The target is TraJ, the IncF plasmid conjugative transfer regulator from Escherichia coli.

Target sequence: MYPMDRIQQKHARQIDLLENLTAVIQDYPNPACIRDETGKFIFCNTLFHESFLTQDQSAEKWLLSQRDFCELISVTEMEAYRNEHTHLNLVEDVFIQNRFWTISVQSFLNGHRNIILWQFYDAAHVRHKDSYNQKTIVSDDIRNIIRKGK

Starting binder: MRPPGTITITLDSDSISARVGGYRIRLRIPADADIRSVLRTMYLLAEAALRIARRREREALRRARRR

The two are predicted to dock like this:
Amino acid sequence: MYPMDRIQQKHARQIDLLENLTAVIQDYPNPACIRDETGKFIFCNTLFHESFLTQDQSAEKWLLSQRDFCELISVTEMEAYRNEHTHLNLVEDVFIQNRFWTISVQSFLNGHRNIILWQFYDAAHVRHKDSYNQKTIVSDDIRNIIRKGK
Amino acid sequence: MRPPGTITITLDSDSISARVGGYRIRLRIPADADIRSVLRTMYLLAEAALRIARRREREALRRARRR
């Protein structure tokens, strides 16, 4: 049995995580993609291609064509990096390609660098789950929520 | 015709959500999280959603006008 040094073990774990995540999402029944910390698309699953990309369109070019989504998701990604305790950011009612989506964003540490997973859910499916568990506070002032600590 | 400037915020045991600019934004609150960081993130996302909503409004007004 050959012991690996720390650098070799770290690279092996990094490859395993990305390979495992890619394998899980390749045939996932929702559009999904993986991006690196520079915003490069590392992997786009089958449904991502079928749902959003036309022939010969890169995912990067597609994203730039979605001006409102591009702006919103960029803020979401930046905050996922900054706030390690916020693993899942959901943005609902996003209109892309004549459909409404709920989009989840998760950051994972892959070796020394983060990768980000996007998943796109049918809005009706997610909203059904949300209808059971919400308490509603109507407020124009977010500071009141902070003070109450709930 | 224009909705009021109301933001509805919903708290669950492990998440916070808001409806703003036609979006619903949901953030998880991990057990060891500083709630202020989560609310700062909510604020930034809400600002982005409002900017998008205002841009859509201006574009709709331009389309409705004739010269």
């Amino acid at each position: 049995m050959y012991p690996m040094d720390r650098i070799q073990q770290k690279h092996a774990r990094q490859i395993d995580l990305l390979e495992n995540l890619t394998a899980v999402i390749q045939d996932y029944p929702n559009p999904a993609c993986i991006r690196d910390e520079t915003g490069k698309f590392i992997f786009c699953n089958t449904l991502f291609h079928e749902s959003f990309l036309t022939q010969d369109q890169s995912a990067e070019k597609w994203l730039l064509s979605q001006r409102d989504f591009c702006e919103l998701i960029s803020v979401t990604e930046m905050e996922a990096y900054r706030n390690e305790h916020t693993h899942l950011n959901l943005v609902e009612d996003v209109f892309i390609q004549n459909r409404f989506w709920t989009i989840s964003v998760q950051s994972f540490l892959n070796g020394h660098r983060n990768i980000i997973l996007w998943q796109f859910y049918d809005a009706a499916h997610v909203r059904h789950k949300d209808s059971y568990n919400q308490k509603t506070i109507v407020s124009d002032d977010i500071r009141n929520i902070i003070r109450k600590g709930k | 015709m224009r909705p009021p400037g109301t933001i509805t915020i919903t708290l669950d045991s492990d998440s916070i959500s808001a409806r703003v600019g036609g979006y619903r934004i949901r953030l998880r609150i991990p057990a060891d999280a500083d709630i202020r960081s989560v609310l700062r993130t909510m604020y930034l996302l809400a600002e982005a959603a409002l900017r998008i909503a205002r841009r859509r409004e201006r574009e709709a007004l331009r389309r409705a006008r004739r010269r």

All structures and binding effects described here are computed predictions, not measurements.

## Mutant 1: I7V/D12I

The I7V/D12I variant is predicted to bind about as well as the parent sequence, which stays. Binder loop residue I7 only grazes TraJ V138 and S139, and first-strand D12 grazes TraJ Q134. The pose shifts and neither replacement makes steady contact, suggesting that these marginal contacts contribute little.

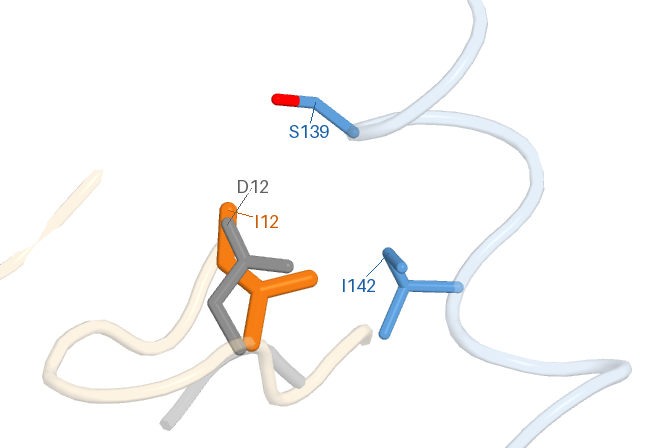
D12I near TraJ S139 and I142, with the old binder overlaid on the new pose, the old side chain gray, the new one orange and target residues blue. Here and below, any dashes link polar atoms that lie close in one sampled model; some don't hold up in repeat predictions, and the text doesn't count them.

## Mutant 2: I9Q/L44V/I52V

Should I9Q/L44V/I52V be made, predicted recognition is roughly unaltered, and the parent sequence stays. The binder's first-strand I9 pairs with TraJ I137 and packs on I142. In its helix, L44 meets TraJ E79, and I52 meets TraJ D68, E71 and L72. The mutant has no reliable pose, so tolerance of these replacements remains uncertain.

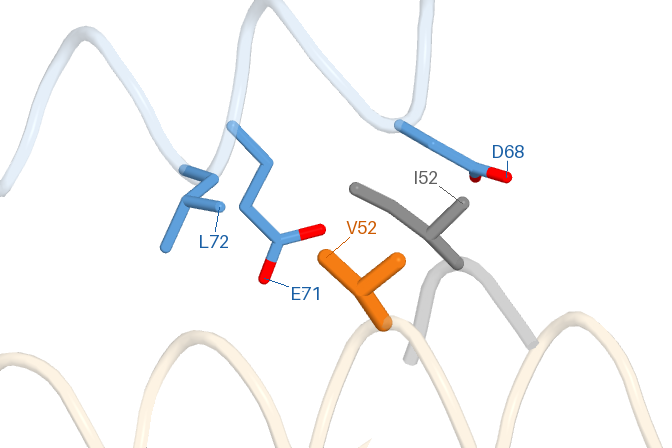
I52V beside TraJ D68, E71 and L72.

## Mutant 3: D12A/L44R

When D12A/L44R is introduced, the modelled complex is tighter, and this becomes the parent sequence. Binder R44 keeps the leucine's packing against TraJ E79 and adds a salt bridge to it, while A12 merely brushes TraJ N133. Charge pairing plausibly explains the gain despite the nearby positive TraJ R82, though neither replacement is tested alone.

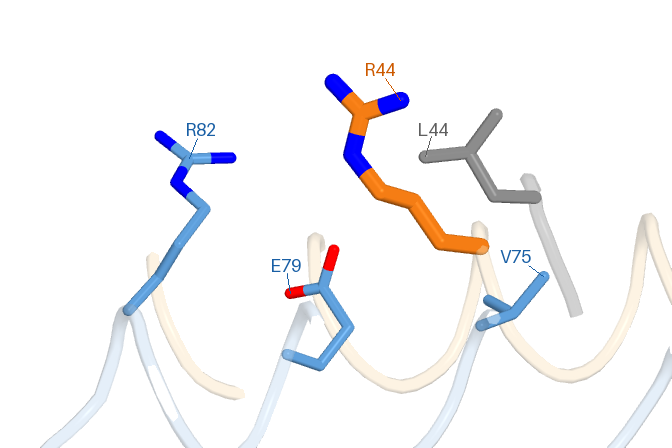
L44R with TraJ V75, E79 and R82.

## Mutant 4: S15Q/T41S/Y43D

The S15Q/T41S/Y43D variant is predicted to bind far worse and is dropped. The binder's second-strand S15 has no steady contact, helical T41 hydrogen-bonds to TraJ E79 and N83, and Y43 packs on TraJ I146. The mutant cannot be placed confidently. Putting a charge where an aromatic ring meets a hydrophobic side chain is one possible cause.

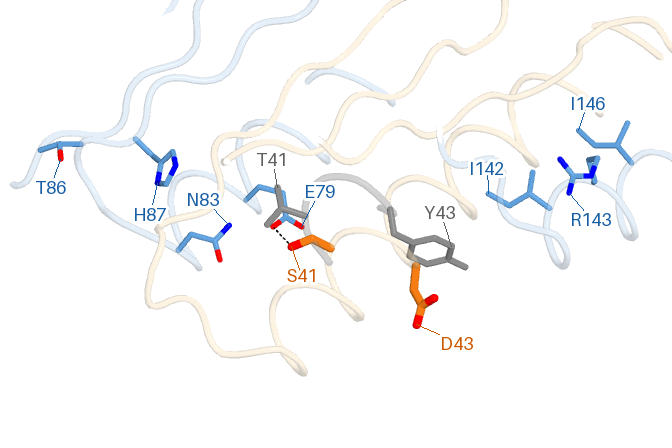
T41S and Y43D among TraJ E79, N83, H87 and I146.

## Mutant 5: L11I/L27K/R28L

Should L11I/L27K/R28L be made, recognition is expected to deteriorate sharply, so the parent sequence stays. Binder L11 grazes TraJ N133. On the binder's third strand, L27 grazes TraJ N89 and R28 packs on TraJ L88. With no dependable pose, the loss cannot be assigned to one replacement.

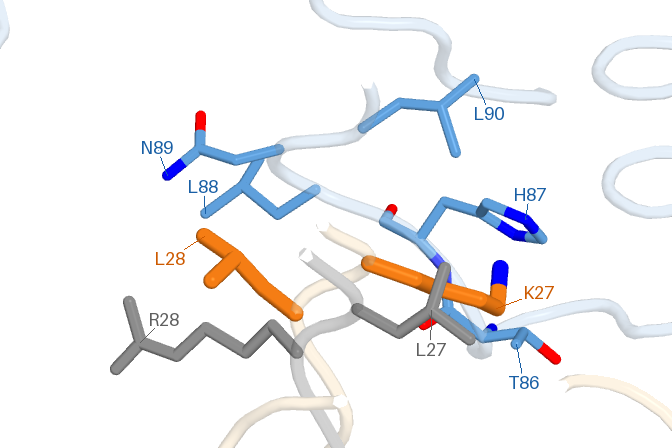
R28L and L27K overlaid on the earlier pose, beside TraJ H87, L88, N89 and L90.

## Mutant 6: R24K/R28L/P30L

When R24K/R28L/P30L is introduced, the predicted complex is tighter, and all three replacements carry forward. Binder K24 keeps the backbone hydrogen bond and packing with TraJ E92, losing both the salt bridge and an unfavorable approach to TraJ R127.

Binder L28 gains a backbone bond to TraJ L88 and packs on L88 and L90. In the following loop, where proline had no steady contact, binder L30 bonds to the backbone of TraJ T86 and packs on T86 and H87. Binder T41 also gains a hydrogen bond to that histidine. Longer strand pairing probably helps, since leucine offers the backbone NH that proline lacks, but the replacements' shares are unresolved.

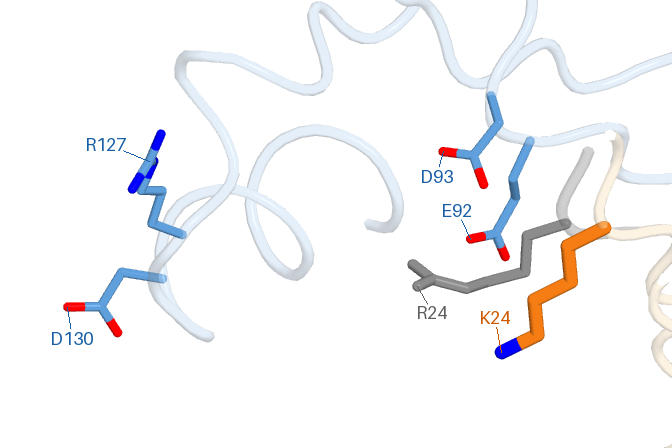
R24K with TraJ E92, D93 and R127.

## Mutant 7: R2L/Y23F/L45Q

The R2L/Y23F/L45Q variant binds far worse in the prediction and is discarded. Binder loop position 2 makes no steady contact either way. Third-strand F23 keeps TraJ L72 and V94 but loses V91. Helical Q45 hydrogen-bonds to TraJ T76 and packs there, giving up the leucine's contacts with V75 and E79. Thinner hydrophobic packing is a likely cost, even though binder A48 now reaches TraJ L72.

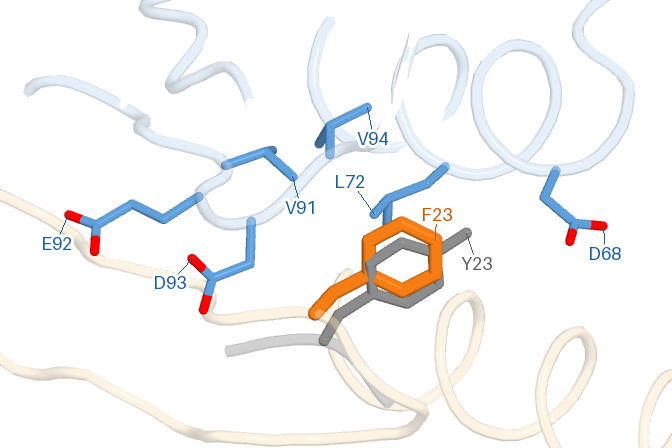
Y23F among TraJ L72, V91 and V94.

## Mutant 8: S15Q

Should S15Q be made alone, computed recognition is essentially unchanged, and it is not kept here. Where serine had no steady contact, the glutamine skims TraJ Y132, and binder L28 gains packing on TraJ K135. Neither contact appears to add much.

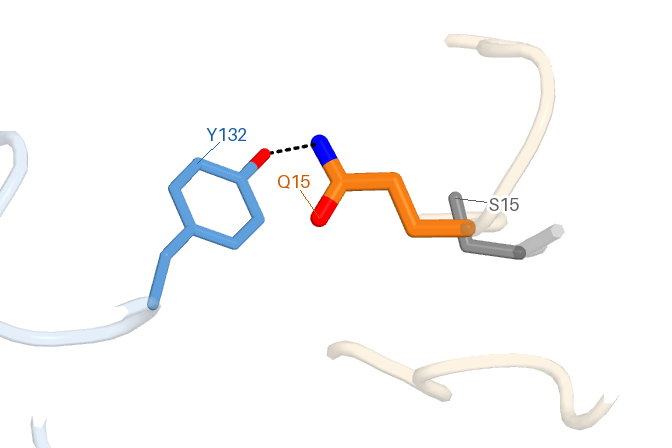
S15Q near TraJ Y132.

## Mutant 9: R26F/A31H

When R26F/A31H is introduced, the modelled complex is far weaker, and the parent sequence stays. The binder's third-strand R26 pairs with and packs on TraJ L90 and forms a salt bridge with E92, while loop residue A31 has no steady contact. Phenylalanine cannot supply that charge, a possible cause, though the mutant has no trustworthy pose to confirm it.

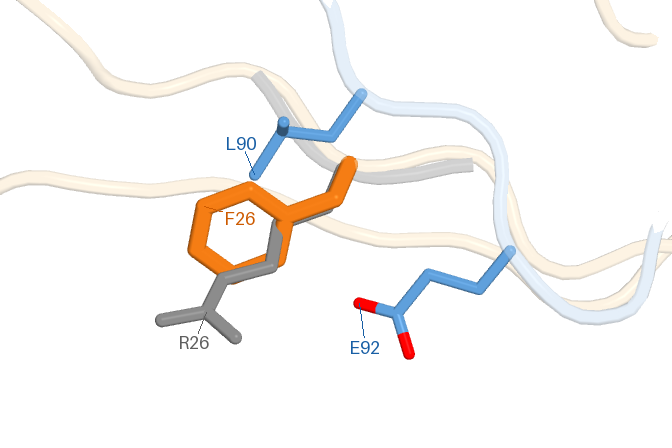
R26F overlaid on the earlier pose, beside TraJ L90 and E92.

## Mutant 10: R19H

The R19H variant is predicted to bind far worse and is rejected. On the binder's second strand, R19 forms a salt bridge with TraJ D93. Histidine, shorter and mostly uncharged, makes no steady contact, and binder Y23 loses its packing on TraJ V91. This single replacement suggests that a long, positive side chain matters here.

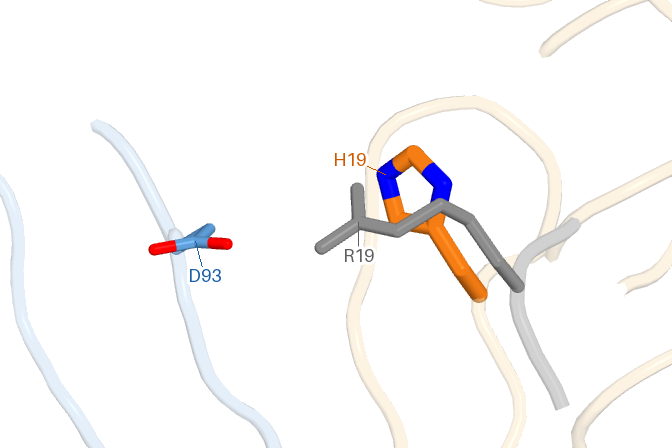
R19H near TraJ D93.

## Mutant 11: T41S

Should T41S be made, recognition is predicted to improve, and the replacement joins the parent sequence. Serine keeps the hydrogen bonds to TraJ E79, N83 and H87, shedding only the packing on H87. Binder D14 gains a salt bridge with TraJ K135, which both D14 and L28 now pack against, while binder S37 loses its bond to TraJ N83. The hydroxyl seems sufficient at this polar site, and the result makes Y43D the likelier culprit in mutant 4.

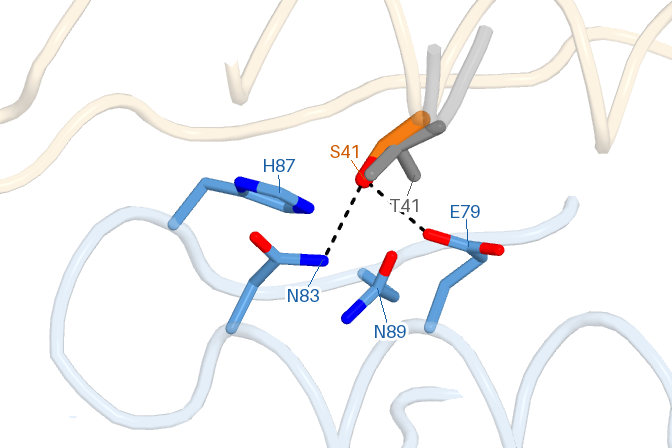
T41S with TraJ E79, N83 and H87.

## Mutant 12: T8E/R36L

When T8E/R36L is introduced, the computed complex is weaker, so neither replacement is kept. Binder positions 8, on the first strand, and 36, in the helix, lack steady target contacts before and after. The contacts do not explain the loss.

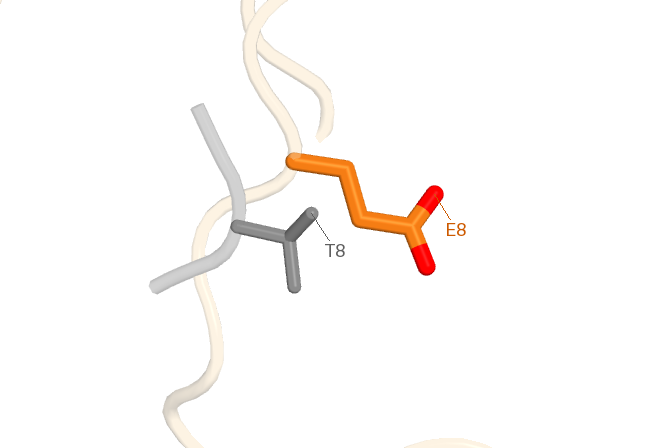
T8E, with no target residue close enough to draw.

## Mutant 13: V38L/R51S/R56E

The V38L/R51S/R56E variant is expected to bind far worse and is set aside. Along the binder helix, V38 packs on TraJ H87, while R51 and R56 form salt bridges with TraJ E71 and D68, respectively. No reliable pose emerges, but removing positive charge and adding a glutamate plausibly disfavors this acidic surface.

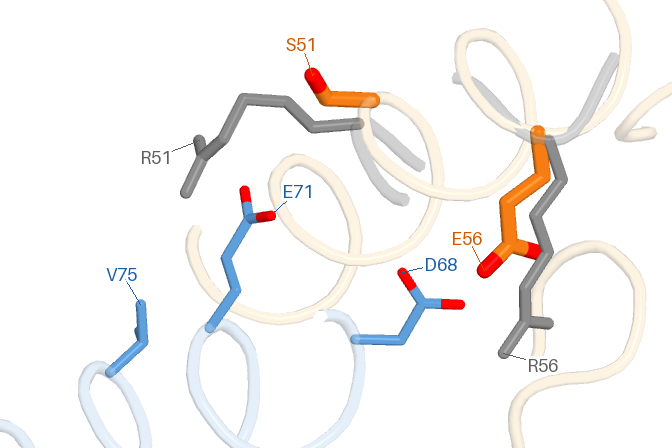
R56E and R51S overlaid on the earlier pose, facing TraJ D68, E71 and V75.

## Mutant 14: D14F/A48G/R56M

Should D14F/A48G/R56M be made, predicted recognition deteriorates greatly, and the parent sequence stays. Binder loop residue D14 pairs with TraJ K135, helical A48 packs on TraJ V75, and R56 pairs with TraJ D68. The mutant's pose is uncertain. Lost charges could contribute, as could glycine, which removes a packing methyl and tends to destabilize helices.

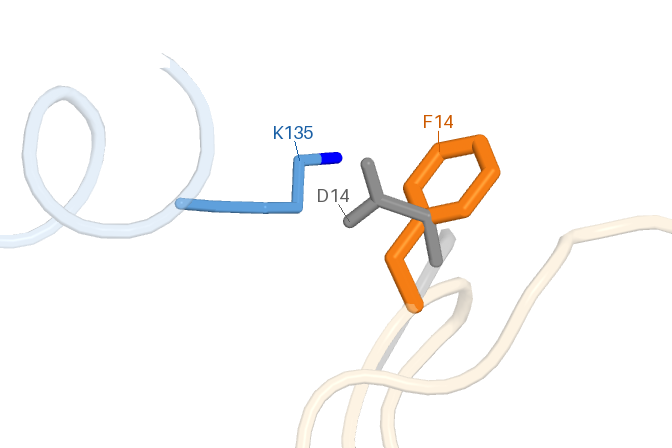
D14F overlaid on the earlier pose, beside TraJ K135.

## Mutant 15: L27K

When L27K is introduced alone, the predicted complex is weaker, and leucine stays. Lysine still packs on TraJ H87 but trades packing on N89 for a hydrogen bond. Binder S41 loses its bonds to TraJ N83 and H87, suggesting that the long, charged side chain disturbs this network. It may also have contributed to the loss in mutant 5.

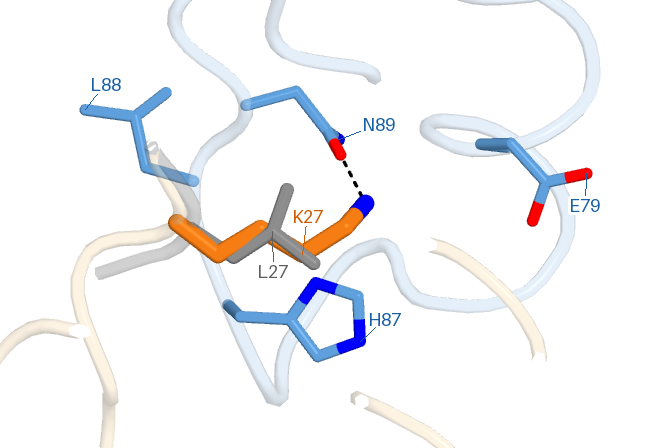
L27K among TraJ E79, H87 and N89.

## Mutant 16: S15Q

The S15Q variant, now in a background containing S41, is predicted to bind better and becomes the parent sequence. Neither serine nor glutamine makes steady target contact, and binder D14 loses its packing and salt bridge with TraJ K135. The contacts do not account for the gain, and the contrast with mutant 8 suggests it depends on context.

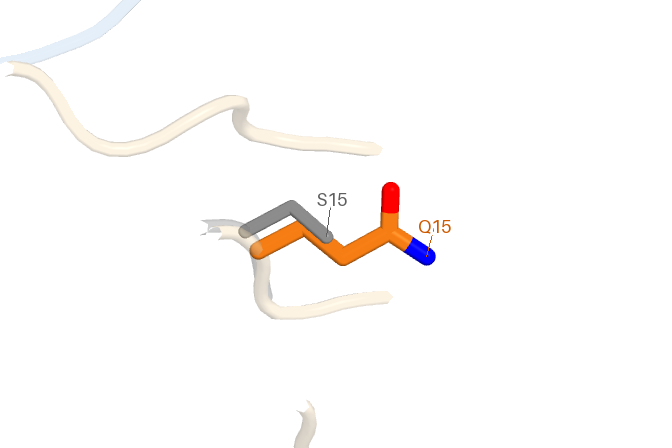
S15Q, with no target residue near enough to show.

## Mutant 17: I25L/V38A

Should I25L/V38A be made, modelled recognition deteriorates, and the mutant is dropped. The binder's third-strand position 25 goes from grazing TraJ L90 to packing on V91, but helical A38 barely reaches TraJ H87, which valine packed against. Binder L30 also loses TraJ H85, and binder S41 its bond to H87. Looser packing around these histidines may outweigh the new contact.

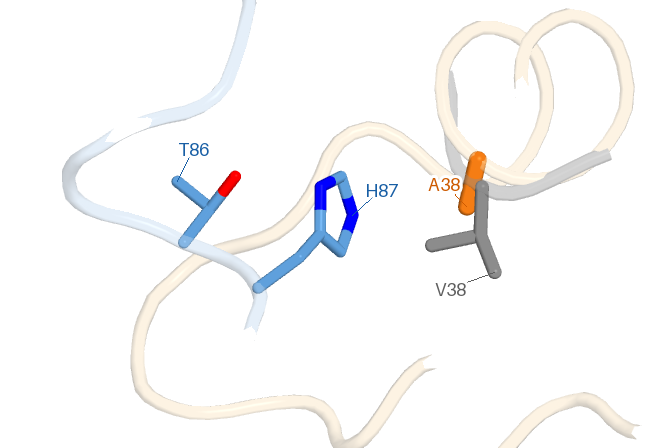
V38A beside TraJ T86 and H87.

## What TraJ wants from a binder

The best design is mutant 16, carrying D12A/S15Q/R24K/R28L/P30L/T41S/L44R. It has a confidently modelled interface and is predicted to bind far better than the starting binder.

Final sequence: MRPPGTITITLASDQISARVGGYKIRLLILADADIRSVLRSMYRLAEAALRIARRREREALRRARRR

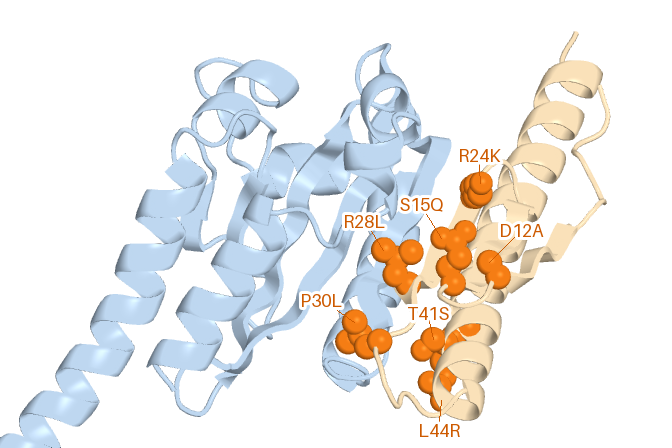
The final complex, with TraJ pale blue, the binder pale orange and side chains that differ from the start as orange spheres.

The predictions favor backbone pairing of binder positions 24, 26, 28 and 30 with TraJ E92, L90, L88 and T86, with leucines at 28 and 30 adding packing. They also favor nonpolar bulk from binder Y23, L45, A48 and I52 over the patch formed by TraJ L72, V75, V91 and V94. Around TraJ H87, the preferred binder residues are L27, V38 and a small hydroxyl at 41 that also reaches TraJ E79 and N83.

The modelled charge pairs are mostly binder arginines against target acids: R19 with D93, R26 with E92, R44 with E79, and R51, R55 and R56 with E71 and D68. Binder E59 complements TraJ R67.

The predictions most directly disfavor histidine at binder position 19 and lysine at 27. Evidence from combined replacements also argues against removing the arginines at 26, 51 and 56, putting polar or acidic residues at 45 and 43, respectively, or shrinking 38 and 48.